The target is a DUF3168 domain-containing protein from Streptosporangiaceae.

Target sequence: MRSLADADPIPAALDLLAGSTRLAAELGGPGRVGAQHVPPYPRLRVRPTPGGSDNLLTGEAHVLVKLEALDSTDAPVGEWQLRQILYVALEELATLPALPYDDGQVVITDVASASGGGPVPEADGRGRYIATAAIHCHA

Starting minibinder sequence: SARDPRVTKEEFLKRFRRHIDWLRDIGDNFEDAEAYKEFAREVYRKRARLARRFFDDPEDLLREMGRMLDALLEEYERRRRRR

In silico complex, binder last:
């Protein structure tokens, strides 16, 4: 049975991006990718966001994934570097449909779109760039 | 040969088998047989596009995936006739 509740691409996306040495180099080191807004910065936060379109007939999920490049407040890397972090992350994410993964993970059909987004500073002035990608998957 | 060392034809085909298993499982959800077949063909076309993007020599992979799709659709027609 192919339940939409089991079609969650976030763990696979996090594993890919957290394991990318190319992305770690842009961030300034390992351990800078995750679902939470925590040090060290700059950091890439990866979370699902509303607006996807799921298919009840097929059980294929269309999940929108928000990518946030979060700057340091103490030692900002700046807008150009945040943008670079996002484009490298999007480029890495585009390989997800072709990469090997555990038998227990969802099957990624496609990464259907990617946008370079733009700057959206946080209320406290922390630099932030946001982009969105769509991941199609089934259990 | 692949441009990304993490990508192999073996794993690409293993994943396609999981797409085939999924397509098999959802066949009874479709009232319109032609709609099912077109959906399955579209999944193949997406995977074929990815194969061409990631492999310099994708033709053997495309042929094997095509054989798997053909087998799926033949099985689907047999199941429909038994109803």
């Amino acid at each position: 049975m192919r339940s939409l509740a089991d079609a969650d691409p976030i763990p696979a996306a996090l594993d890919l991006l957290a394991g990318s040495t190319r992305l770690a180099a842009e961030l300034g080191g390992p351990g800078r990718v995750g679902a939470q807004h925590v040090p060290p910065y700059p950091r890439l936060r990866v979370r699902p966001t509303p607006g996807g379109s799921d298919n009840l007939l097929t059980g294929e999920a269309h999940v929108l994934v928000k990518l946030e490049a979060l700057d340091s407040t103490d030692a900002p890397v700046g807008e150009w570097q945040l943008r670079q972090i996002l484009y490298v992350a999007l480029e890495e994410l585009a390989t997800l449909p072709a990469l090997p993964y555990d038998d227990g993970q969802v099957v990624i059909t496609d990464v259907a779109s990617a946008s370079g987004g733009g700057p959206v500073p946080e209320a406290d002035g922390r630099g932030r760039y946001i982009a969105t990608a769509a991941i199609h998957c089934h259990a | 040969s692949a441009r990304d060392p993490r990508v192999t034809k073996e794993e690409f085909l293993k994943r396609f088998r999981r797409h085939i298993d999924w397509l098999r499982d959802i066949g009874d959800n479709f009232e319109d047989a032609e709609a099912y077949k077109e959906f399955a063909r579209e999944v193949y076309r997406k995977r074929a596009r990815l194969a061409r993007r990631f492999f310099d020599d994708p033709e053997d992979l495309l042929r094997e995936m095509g054989r798997m799709l053909d087998a799926l659709l033949e099985e689907y027609e047999r199941r429909r006739r038994r109803r």

Every structure and effect on binding described here is a computed prediction, plausible but not measured.

## Arg47Val

By the model's reckoning, the Arg47Val mutant binds about as well as the starting design. Arg47, in the binder's second helix, hydrogen-bonds to the target backbone at Pro97, Ile108 and Thr109, whereas the short valine makes no steady contact. Binder Arg15 picks up contacts with target Pro97 and Ile108, which may compensate. The starting design remains the running best.

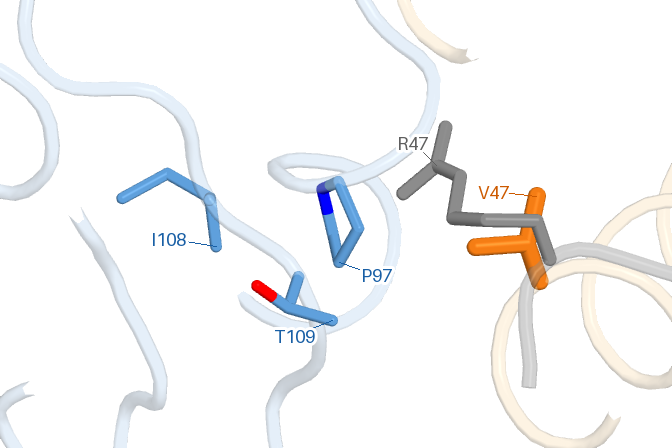
Arg47Val, with the old side chain in gray, the new one in orange, and target Pro97, Ile108 and Thr109 in blue. In every panel, a dashed line is a polar contact in that particular model; the text goes by what most predictions agree on, which may be fewer bonds.

## Phe39Lys

If Phe39Lys is made, the binder is predicted to bind worse. This second-helix phenylalanine rests against target Thr58, while lysine forms a salt bridge with target Glu60 instead. Binder Phe30 also loses its hold on target Leu57 and Thr58, so the new charge pair probably fails to repay the lost packing. Phe39 stays.

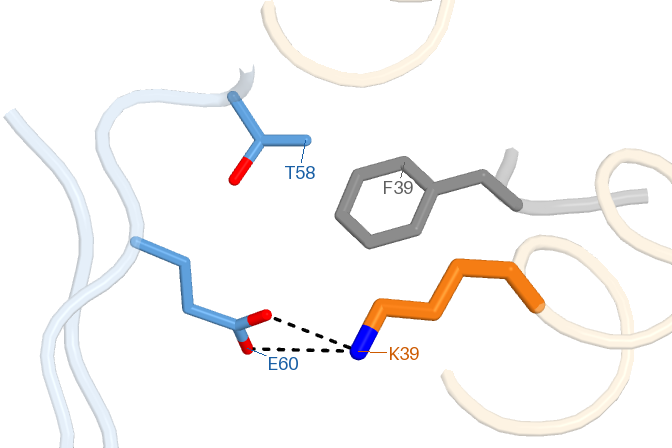
Phe39Lys beside target Thr58 and Glu60.

## Arg6Ser

For this binder, Arg6Ser is expected to hinder binding. From the binder's opening loop, Arg6 forms a salt bridge with target Glu92 and lies against target Leu99. Serine, short and uncharged, does neither and only grazes target Pro100. The mutation is dropped.

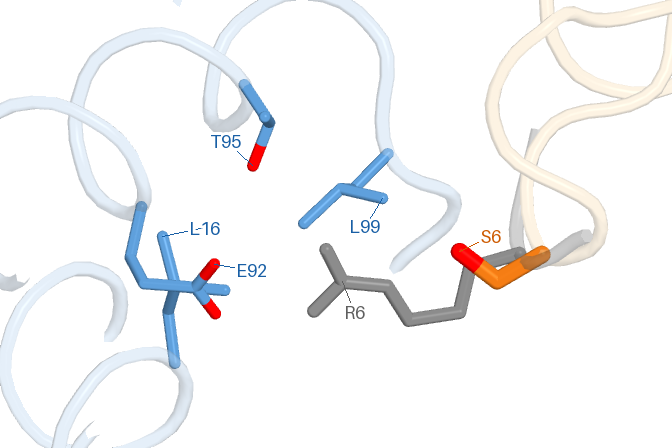
Arg6Ser with target Leu16, Glu92, Thr95 and Leu99.

## Tyr44Phe

For predicted binding to the target, Tyr44Phe is beneficial. The mutation removes a hydroxyl from the second helix, and neither ring touches the target steadily. Elsewhere, hydrogen bonds appear from binder Arg18 to the backbone of target Asp102 and from binder Lys46 to target His136. The benefit is presumably indirect, and this mutant becomes the running best.

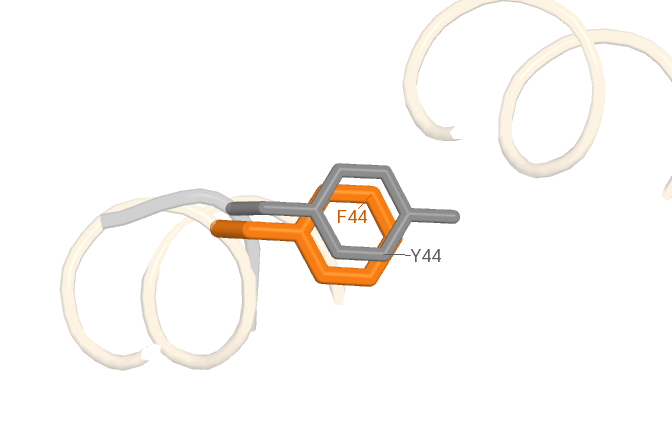
Tyr44Phe, with no target residue near enough to be drawn.

## Glu11Gly

By the model's reckoning, the Glu11Gly mutant is a stronger binder than the running best. Glycine gives up the first-helix glutamate's contact with target Pro100. Nearby, binder Arg15 takes over from Arg47 in bonding to the backbone of target Ile108, and binder Arg18 shifts from target Asp102 and Gln105 to Tyr101. This rearrangement may help, though the contacts offer no clear explanation. Gly11 is carried forward alongside Phe44.

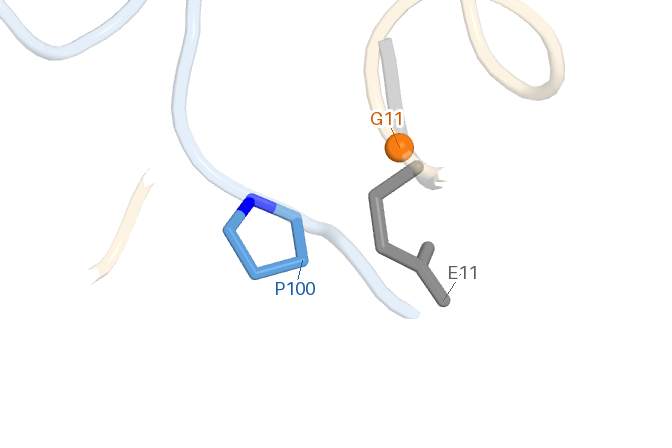
Glu11Gly next to target Pro100.

## Arg15Asn

With Arg15Asn, the binder is expected to bind about equally well. Arg15 reaches from the first helix to the target backbone at Leu96, Pro97, Leu99 and Ile108, while the shorter asparagine hydrogen-bonds to it at Leu99 and Tyr101. Binder Lys14 gains a salt bridge with target Asp102, perhaps helping to balance the losses. The running best keeps Arg15.

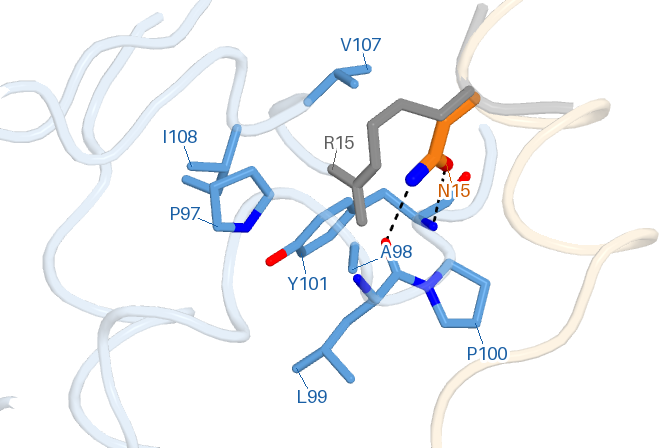
Arg15Asn among target Pro97, Leu99, Pro100, Tyr101, Val107 and Ile108.

## Asp4Leu

For this binder, Asp4Leu greatly hinders predicted binding. Both residues merely brush target Thr95 from the opening loop, but nearby binder Arg6 loses its contacts with target Glu92 and Leu99. The aspartate may hold the loop in a shape that presents Arg6, something a nonpolar side chain would do poorly. Asp4 is retained.

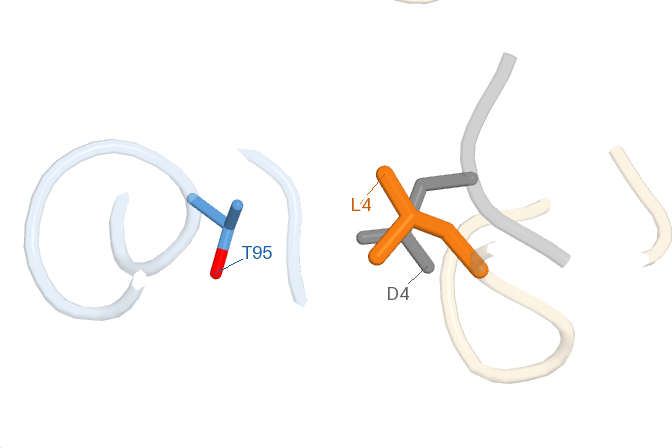
Asp4Leu near target Thr95.

## His19Asp

For binding to the target, His19Asp is predicted to be detrimental. His19, in the first helix, sits against target Val107 and Thr109 and hydrogen-bonds to target His138. Aspartate keeps only the hydrogen bond, and binder Arg49 loses its salt bridge with target Asp110. A negative charge may be unwelcome near that acidic residue. The running best is unchanged.

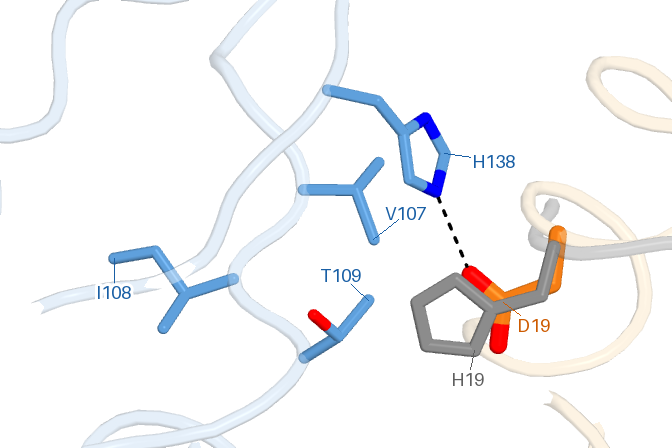
His19Asp with target Val107, Ile108, Thr109 and His138.

## Arg47Met

The model makes the Arg47Met mutant a weaker binder than the running best. Methionine cannot donate arginine's hydrogen bonds to the target backbone at Pro97 and Thr109, and binder Trp22 and Asp25 both let go of target Arg2. Valine also lacks those bonds yet is tolerated in the starting design, so the difference may lie in side-chain shape or in the mutations since adopted. Arg47 stays.

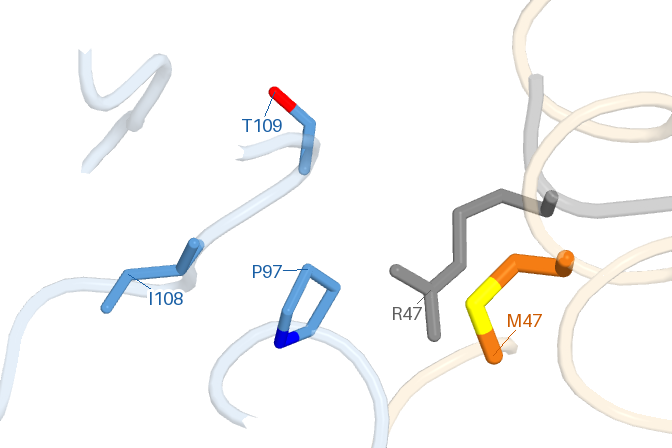
Arg47Met facing target Pro97, Ile108 and Thr109.

## Arg6Pro

If Arg6Pro is made, the binder is expected to bind far worse. Like serine, proline forfeits the salt bridge with target Glu92 and the contact with target Leu99. Its ring also restricts the backbone, which could distort the loop and account for the larger penalty. It is not kept.

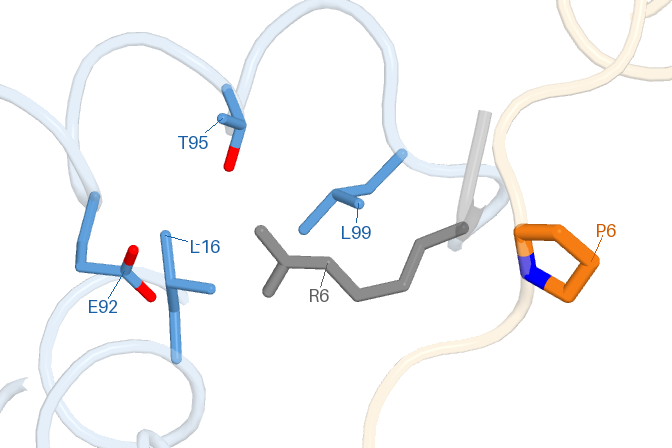
Arg6Pro alongside target Leu16, Glu92, Thr95 and Leu99.

## Leu50Lys

For this binder, Leu50Lys severely hinders modelled binding. Leu50, in the second helix, leans on target Pro97. Lysine preserves that contact and adds a salt bridge with target Asp110, but binder Arg49 loses its own bridge to that aspartate, and binder Lys46 loses its bond to target His136. The lysine seems merely to displace an existing partner while putting charge in a spot suited to hydrocarbon. Leu50 remains.

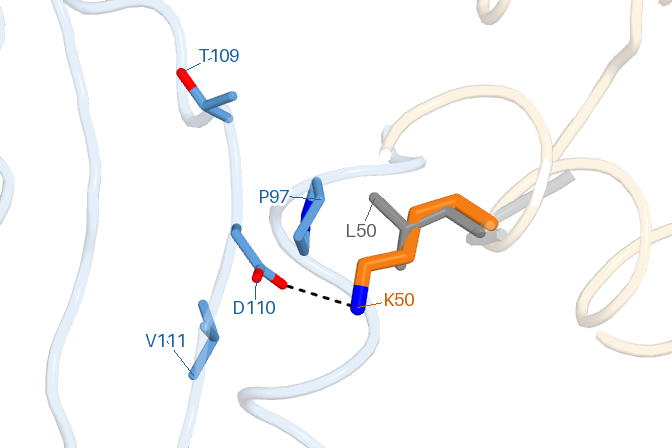
Leu50Lys with target Pro97, Thr109, Asp110 and Val111.

## Asp4Ile

For predicted binding, Asp4Ile is detrimental. Isoleucine makes fuller contact with target Thr95 than aspartate does, yet binder Arg6 again loses its salt bridge with target Glu92. As with leucine, this suggests that Asp4 matters more for supporting its own loop than for touching the target. The mutation is set aside.

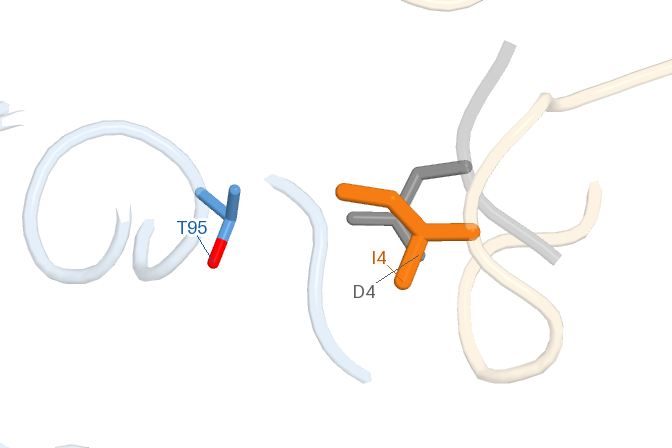
Asp4Ile beside target Thr95.

## Arg6Ile

By the model's reckoning, the Arg6Ile mutant is a much weaker binder than the running best. Isoleucine cannot pair with target Glu92 and only skims target Leu99 and Pro100. Binder Arg15 also loses contact with target Pro97 and Ile108. Hydrophobic bulk appears to be no substitute for arginine's reach and charge, and Arg6 stays.

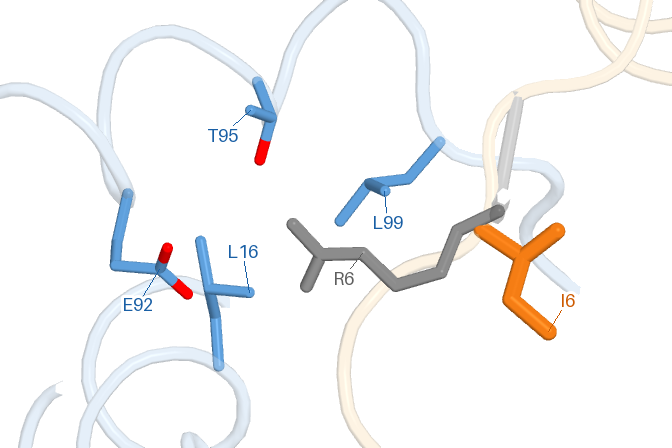
Arg6Ile near target Leu16, Glu92, Thr95 and Leu99.

## Leu50Gln/Met68Glu

With Leu50Gln/Met68Glu, the binder is predicted to bind worse. Glutamine still meets target Pro97 and adds hydrogen bonds to target Asp110 and the Thr109 backbone, but binder Arg15 and Lys46 lose contacts. Position 68, in the binder's third helix, has no steady target contact before or after, though a charge there might unsettle the fold. Either mutation could be responsible, and neither is kept.

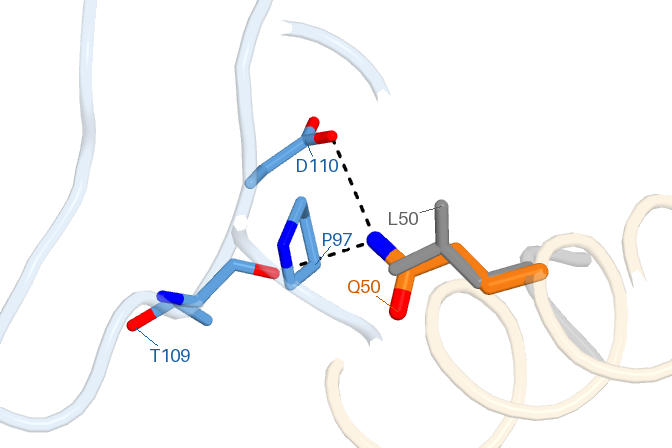
Leu50Gln with target Pro97, Thr109 and Asp110.

## His19Asn

For this binder, His19Asn is predicted to help binding. Asparagine gives up the ring's packing, keeps the hydrogen bond to target His138 and adds another to target Thr109. Binder Lys46 also gains a salt bridge with target Glu60. Unlike the similarly sized aspartate, the amide is neutral and can both donate and accept hydrogen bonds, which probably suits these polar strand residues. Asn19 joins the running best.

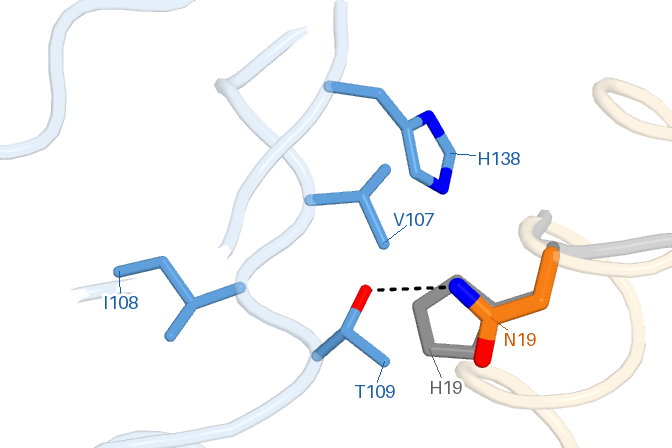
His19Asn facing target Val107, Ile108, Thr109 and His138.

## Phe30Ile/Phe39Ala

For binding to the target, Phe30Ile/Phe39Ala is computed to be beneficial. Both phenylalanines lie against target Thr58, and Phe30, in a binder loop, also meets target Leu57. Isoleucine retains only the Leu57 contact, and alanine scarcely reaches Thr58. Binder Trp22 now nestles against that threonine instead of bonding to its backbone, while binder Asn29 releases target Leu57. Smaller side chains may let this target loop settle more comfortably, but neither mutation can be credited alone. Both are carried forward.

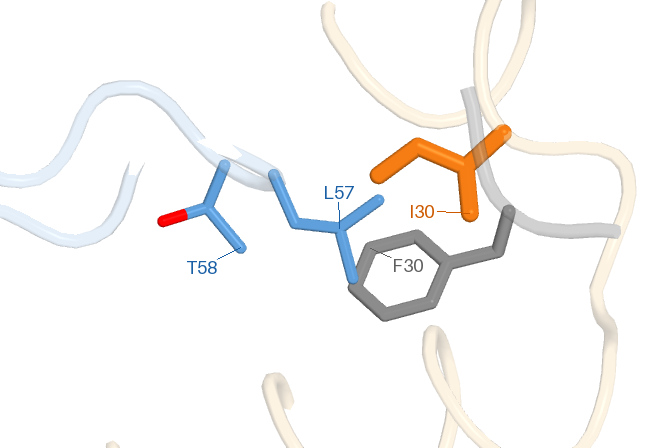
Phe30Ile beside target Leu57 and Thr58.

## What the target wants

The best design overall carries Glu11Gly/His19Asn/Phe30Ile/Phe39Ala/Tyr44Phe. It is predicted to bind far better than the starting design, and its interface is modelled with confidence.

Final sequence: SARDPRVTKEGFLKRFRRNIDWLRDIGDNIEDAEAYKEAAREVFRKRARLARRFFDDPEDLLREMGRMLDALLEEYERRRRRR

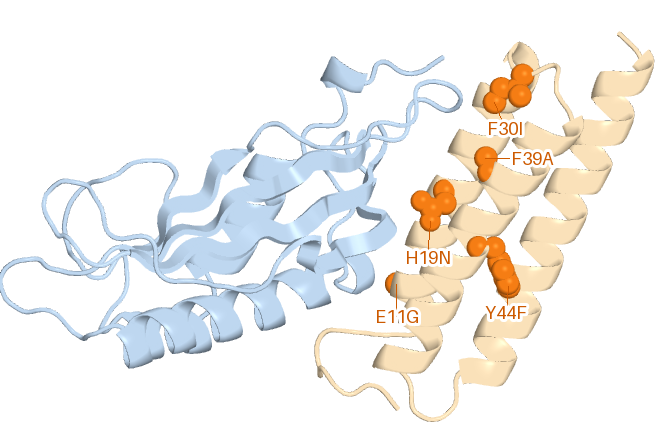
The whole final complex, with the target in pale blue, the binder in pale orange and the side chains that differ from the start as orange spheres.

The predictions favor a binder that covers target Pro97 and Ala98 with nonpolar side chains, here Val7, Phe12, Leu50 and Phe54. The neighboring target backbone takes hydrogen bonds from binder Arg15 and Arg47, although asparagine serves about as well at 15. Target Thr109 and His138 suit a neutral amide at binder position 19. Binder Trp22, Ile26 and Ile30 cover the target's Leu57 and Thr58, while binder Asp25, Lys46 and Arg49 complement the charges of target Arg2, Glu60 and Asp110, respectively.

In the binder's opening loop, the predictions favor keeping Asp4 and Arg6, even though the final model shows Arg6 against target Leu99 without its salt bridge. They also favor binder Gly11 and Phe44, which seem to act indirectly, and Ile30 together with Ala39. They disfavor branched hydrophobic residues at binder position 4, aspartate at 19, methionine at 47, and lysine at 39 or 50, where a new salt bridge comes with losses elsewhere.